Reshaping a minibinder against the bacterial HU protein

The target, a DNA-binding protein of the HU family: MTRSDIIKIVAEGTGLTKKDATAVIDGFLATIAWALQNDHSVTLVGFGTFKVKHRPPRQVKNPRTGKIVSLPARKVPVFVPSRELKAKVRGQSSEDTGES

The starting design, a minibinder of 78 residues: MSLKEELEELADELEKLVKKLKKKGRKKNRMLITFHSNAAKEGKLAAKSKNVSKKTLKEMIGYAKVLIKMAKRRLAEQ

A model of the two together, with the target as the first chain:
């Protein structure tokens, strides 16, 4: 399923024009990307949180030369699913909650 | 009007619409409230940022305009 497929589904499901559905999808993704670039989190209630993890700098040994090479600190975008989304993916069907 | 000024005005309108959507029914309008709130928050921050691109500003403006139209339609339908 591509972005193009999603735009089509959204337009059909909402009654929006394809132009307006495109603006919504592109604007939504741009908002998330900009927020993460600026170390902001974006929370979608019932779905999950887009955020940034900061990886510390590392030193690794070049196995050919034995020399130590420093890798810089970096930012990694991550998605943290909500409990509700995790339950949906595992199967919310009527599996008995009485069993752990 | 600059892109930043336009985005800030649209973000202010989004906030007003969020308040109206909540009064009409938080549970019923939950998804619109979520999208409108996030767009308003990040739109205002982008409008004040020195590092936001014109492309990002234009995409946020286009998004905000459609969100405003959707909320106004929802509110008019009662």
């Amino acid at each position: 399923m591509t972005r193009s497929d999603i735009i089509k589904i959204v337009a059909e499901g909402t009654g929006l024009t394809k132009k307006d559905a495109t603006a919504v999808i592109d604007g939504f993704l741009a908002t998330i990307a900009w927020a993460l670039q600026n170390d902001h989190s974006v929370t979608l209630v019932g779905f999950g949180t887009f955020k940034v993890k900061h990886r510390p700098p590392r030193q690794v040994k070049n196995p050919r030369t034995g020399k130590i090479v420093s890798l810089p600190a970096r930012k990694v975008p991550v998605f943290v699913p909500s409990r509700e989304l995790k339950a949906k993916v595992r199967g919310q069907s009527s599996e008995d909650t009485g069993e752990s | 009007m600059s892109l930043k000024e336009e985005l800030e005005e649209l973000a202010d309108e989004l906030e007003k619409l969020v308040k109206k959507l909540k009064k009409k029914g938080r549970k019923k309008n939950r998804m619109l409230i979520t999208f409108h709130s996030n767009a308003a928050k990040e739109g205002k921050l982008a409008a004040k940022s020195k590092n936001v691109s014109k492309k990002t500003l234009k995409e946020m403006i286009g998004y905000a305009k459609v969100l405003i139209k959707m909320a106004k339609r929802r509110l008019a339908e009662q």

The site is a largely nonpolar helical surface running through target V24, F28, T31 and W34, with L16 and D20 at one end and H40 and a strand carrying L44 nearby. The binder covers it with its second and third helices and the loop between them. All structures and binding effects here are computed estimates that experiments would have to confirm. Every swap is in the binder, and each variant is made from and compared with the baseline, the best design so far.

Q: What do L45M and M70E do together?

A: Computed binding is about unchanged. On the second helix, M45 rests against target H40 as leucine did. On the third, E70 gives up methionine's contact with target L16, while binder F35 picks up target L44. The loss may be minor, or it may be offset.

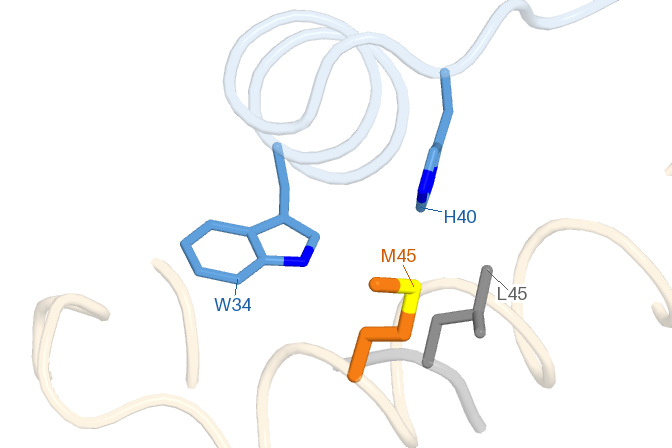
L45M beside target W34 and H40, with the old side chain gray, the new one orange and target residues blue. These views use one predicted model apiece and draw its polar contacts as dashes; the text goes by what most predictions agree on, which may be fewer bonds.

Q: How about N38V, L45I, Y63R and K69A?

A: This variant is far inferior by the score, and it has no reliable docked position. R63 brings charge to where tyrosine lay on target V24, G27 and F28, and A69 cannot keep lysine's salt bridge to target D20. Either could matter, but neither can be separated from the swaps at 38 and 45.

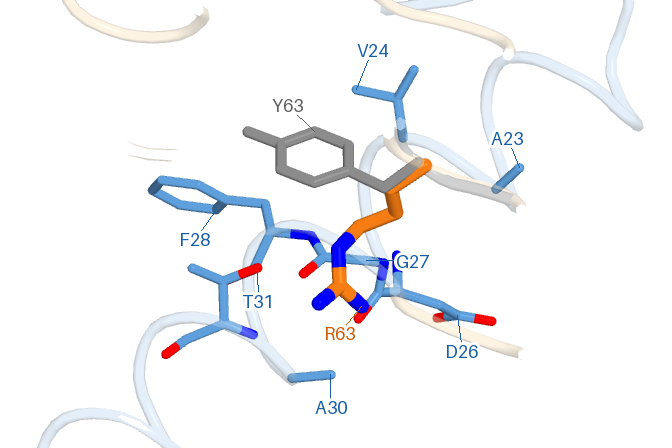
Y63R laid onto the earlier design's pose, near target V24, G27, F28 and T31.

Q: What follows from E42D, L45R, A46E and V66I?

A: Computed binding falls sharply, and the placement becomes uncertain. Binder E42 lay along target T31, W34 and A35 and hydrogen-bonded to H40, which a shorter aspartate may not reach. A46E also puts a charge where a methyl group met target W34. These are suspects only, since four positions change.

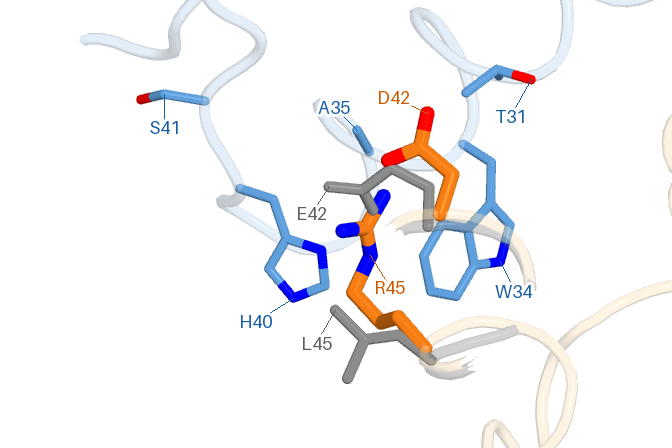
E42D and L45R laid onto the earlier design's pose, near target T31, W34, A35 and H40.

Q: Where do F35W, L45V, E59V and V66S lead?

A: They give what is expected to be a weaker binder, with no dependable pose. Tryptophan adds bulk where phenylalanine met target F28, and serine is small and polar where valine met target L16, D20 and V24. The individual effects remain unknown.

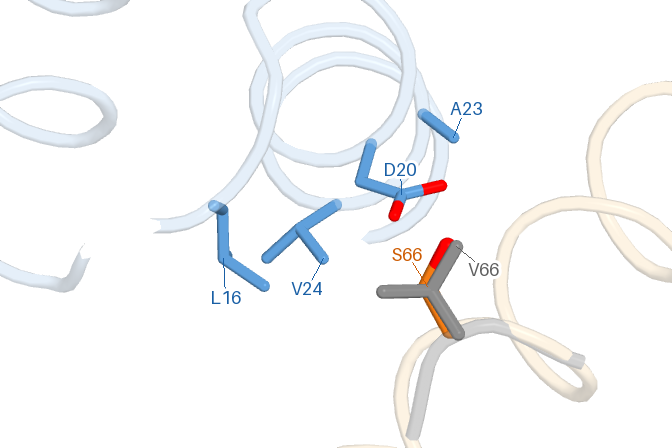
V66S with target L16, D20, A23 and V24.

Q: What does Y63F, the removal of one hydroxyl, do?

A: Computed binding goes down. The ring still covers target V24, G27 and F28, and binder R30 and N38 even gain contacts with target E84 and V42, respectively. The contacts do not explain the drop.

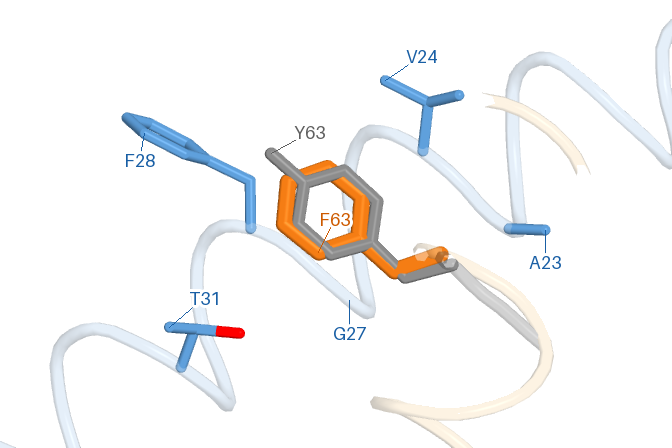
Y63F with target V24, G27, F28 and T31.

Q: And A46F, on the second helix?

A: The result is expected to be a much weaker binder. Alanine sat directly against target W34, and with phenylalanine the complex has no convincing arrangement. The likely reason is that a large ring does not fit so close to the tryptophan.

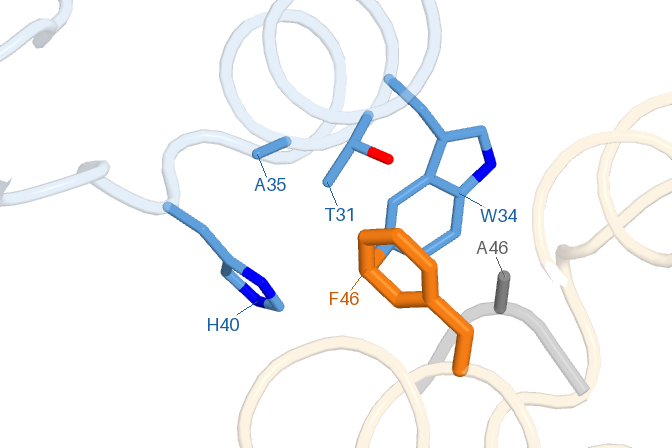
A46F with target T31, W34, A35 and H40.

Q: How does L45Q fare with S49F?

A: The pair is inferior by the score. Q45 still touches target H40, and F49, in the loop, touches target W34 as serine did. The larger side chain finds no new partner, but the contacts leave the decline unexplained.

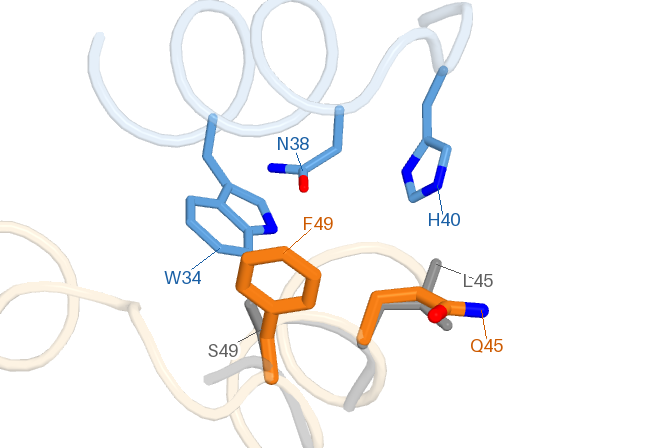
L45Q and S49F with target W34, N38 and H40.

Q: What happens with Y63V?

A: Computed binding goes down steeply. The tyrosine's coverage of target V24, G27 and F28 gives way to an uncertain pose. Valine branches close to the backbone and is a poor helix former, so it may sit badly in the binder's third helix.

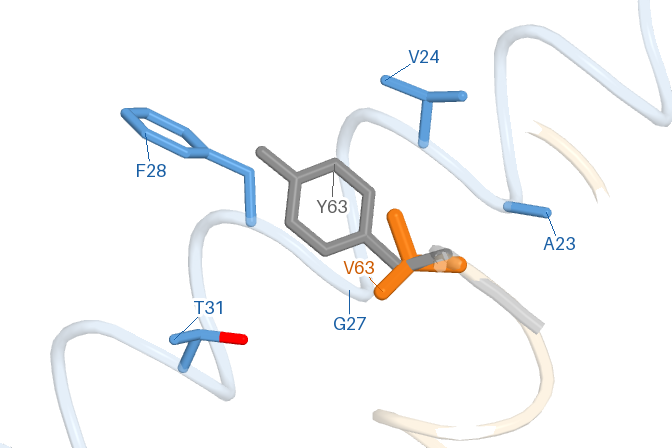
Y63V with target V24, G27, F28 and T31.

Q: What about E42M?

A: This variant is expected to be a stronger binder, and it becomes the baseline. Methionine keeps the contacts with target T31, W34 and A35, and leans on H40 instead of hydrogen-bonding to it. A backbone hydrogen bond also appears between binder N51 and target W34. This mostly nonpolar patch probably prefers a greasy side chain to a carboxylate, which is costly to take out of water.

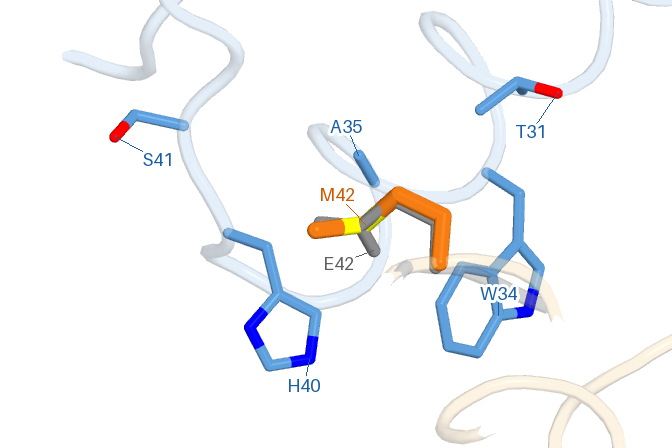
E42M with target T31, W34, A35 and H40.

Q: With M42 in place, what do L45H and Y63L do?

A: Together they are far inferior by the score, and no trustworthy pose emerges. Histidine replaces a leucine that now touches target W34 as well as H40, and leucine replaces the ring over target G27. Nonpolar character at 63 does not seem to be enough, though H45 may share the blame.

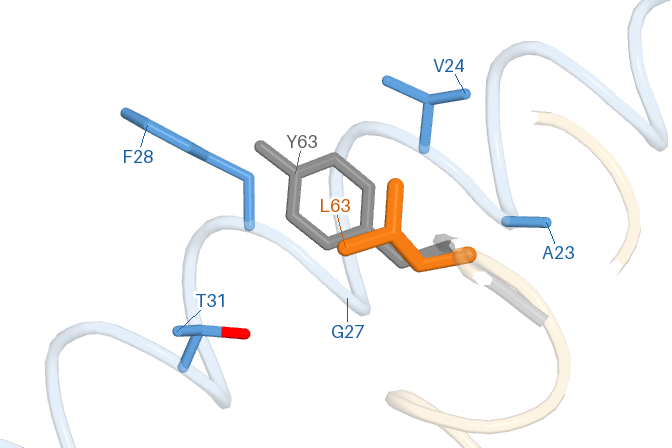
Y63L with target V24, G27, F28 and T31.

Q: How do L45Y and V66A compare with the baseline?

A: Computed binding is lower. Y45 retains both target W34 and H40, but A66 loses target L16 and only grazes D20, A23 and V24. Thinner packing at 66 is the more visible cause, although it is not tested alone.

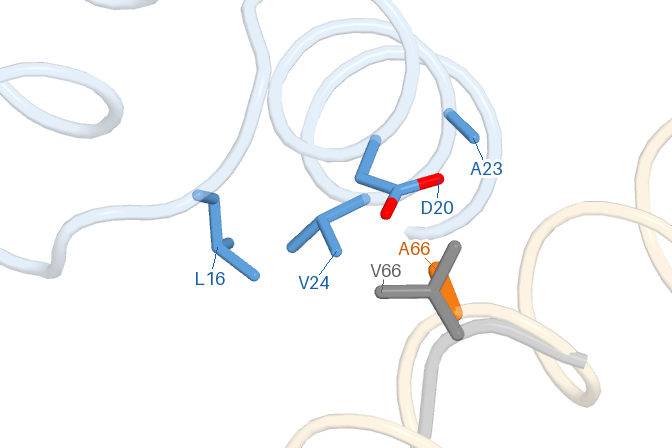
V66A with target L16, D20, A23 and V24.

Q: What comes of E59D with Y63N?

A: The variant is expected to bind much more weakly. D59 still meets target A30, while N63 keeps G27 and lets go of V24 and F28. That lost coverage may contribute, as may putting two poor helix formers into the third helix.

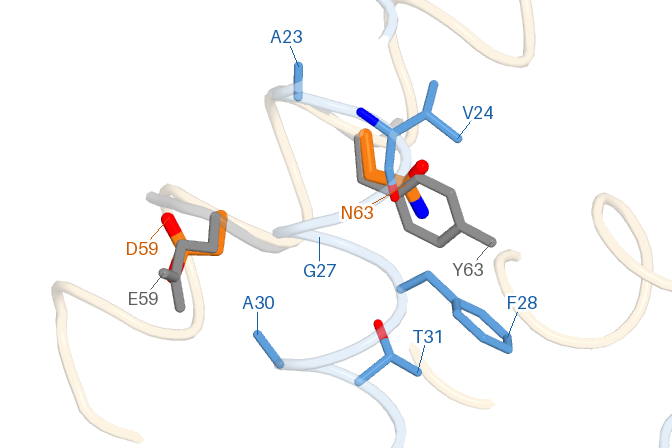
Y63N and E59D with target V24, G27, F28 and A30.

Q: And T34S with Y63E?

A: This pair is superior by the score, and both swaps carry forward. Where threonine rested on target L44, S34 lies against target V45 and hydrogen-bonds to its backbone. E63 preserves the contacts with target V24, G27 and F28, presumably through its carbon stem. Binder R30 gains a salt bridge to target E84, and binder F35 reaches target V24. Neither swap can claim the credit alone, but position 63 evidently need not be aromatic.

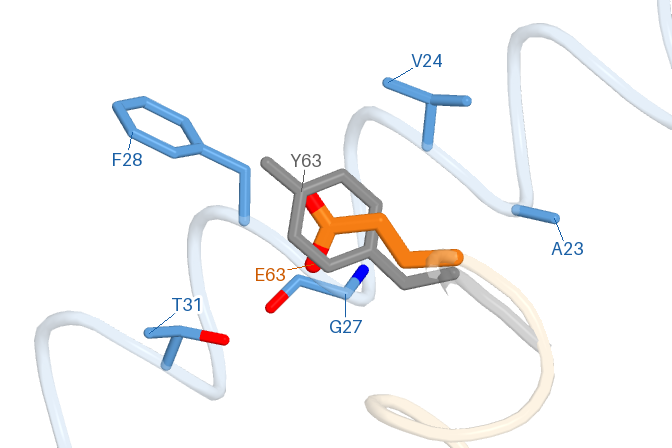
Y63E with target V24, G27, F28 and T31.

Q: What is the effect of F35M?

A: Computed binding holds about level, so the baseline stays. Phenylalanine touched target V24 and F28, whereas methionine has no lasting partner. Binder N38 gains target V42, and binder E63 hydrogen-bonds to target T31. The ring appears dispensable, perhaps because these contacts compensate.

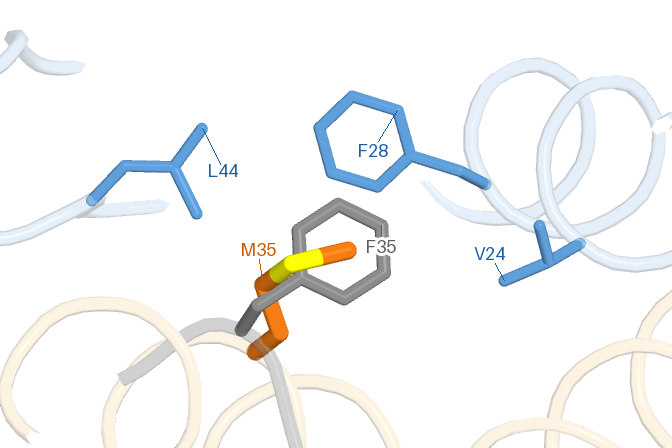
F35M with target V24, F28 and L44.

Q: How about M60D, on the third helix?

A: It is far inferior by the score, and the binder no longer docks convincingly. Methionine lay against target T31 and W34. Aspartate is shorter and charged, so it probably removes that packing and leaves a carboxylate in nonpolar surroundings.

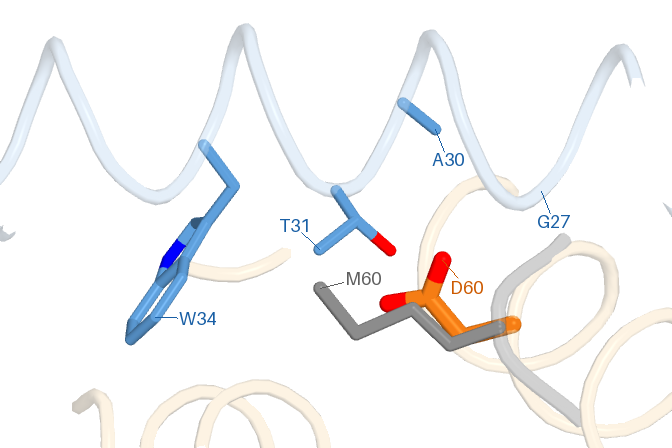
M60D laid onto the earlier design's pose, near target G27, A30, T31 and W34.

Q: What do L45K, M60E, E63P and M70Q do as a set?

A: Computed binding drops heavily, with no reliable pose. E60 again brings an acid toward target T31 and W34, proline tends to break a helix, and Q70 replaces the methionine on target L16. The result agrees with M60D but says little about K45 or any other single swap.

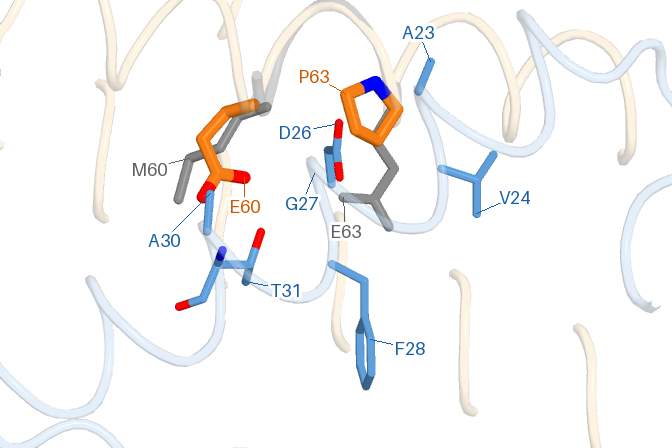
E63P and M60E laid onto the earlier design's pose, near target V24, G27, F28, A30 and T31.

Q: What about F35M, M42F, L45K and E63G?

A: This variant is expected to be a stronger binder and takes over as the baseline. F42 keeps methionine's contacts with target T31 and H40 and adds A35 and V42. K45 lies on target W34 and H40 as leucine did, while M35 and G63 only brush the helix around target V24. Binder M31 gains target L44, and binder N38 meets target V42 and hydrogen-bonds to the T43 backbone, though binder S34 stops packing against target V45. Smaller residues at 35 and 63 may let the binder settle toward the strand, but no swap's share is established.

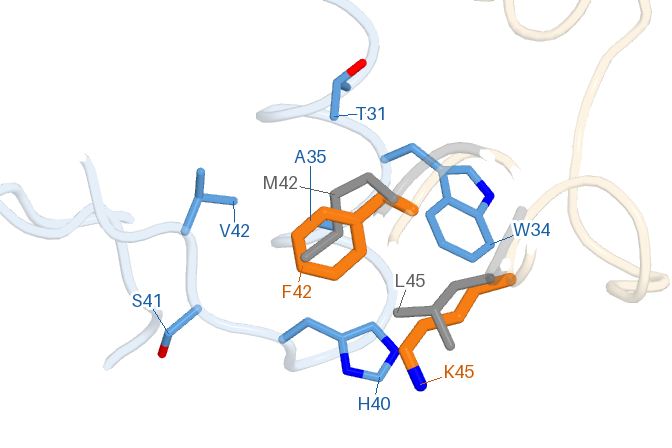
M42F and L45K with target T31, W34, A35, H40 and V42.

That variant is the best overall. It differs from the start by T34S, F35M, E42F, L45K and Y63G, is far superior to it by the score, and has a confidently predicted interface.

Its sequence: MSLKEELEELADELEKLVKKLKKKGRKKNRMLISMHSNAAKFGKKAAKSKNVSKKTLKEMIGGAKVLIKMAKRRLAEQ

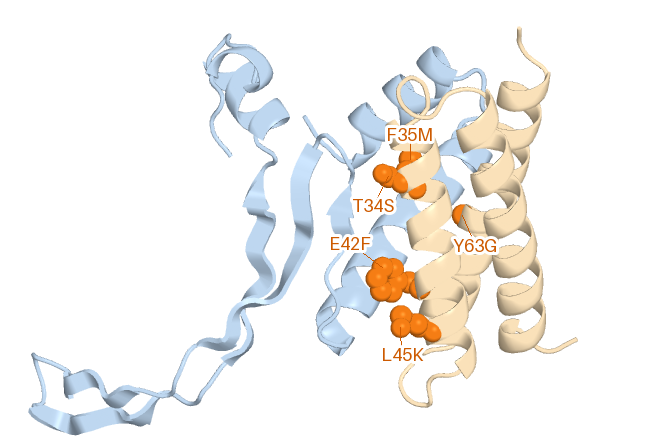
The whole final complex, with the target pale blue, the binder pale orange and side chains that differ from the start as orange spheres.

So what does this target want? The predictions favor close, mostly nonpolar packing around target T31 and W34: methionine or phenylalanine at binder position 42, a small residue at 46 and methionine at 60, with binder S49, V52 and T56 completing the ring around the tryptophan. At the far end they favor keeping binder V66 against target L16 and V24.

Polar contacts line the edges of the best model. Binder S34 and N38 hydrogen-bond to the target backbone at V45 and T43, and binder R30 and K69 pair with target E84 and D20, though none of these is tested alone.

Binder position 45 accepts leucine, methionine or lysine in the settings seen, and 35 does without its ring. Position 63 follows no simple rule: glutamate and glycine appear in improved combinations, yet phenylalanine and valine each lose ground alone. The clearest things the predictions advise against are bulk at 46, an acid at 60 and valine at 63.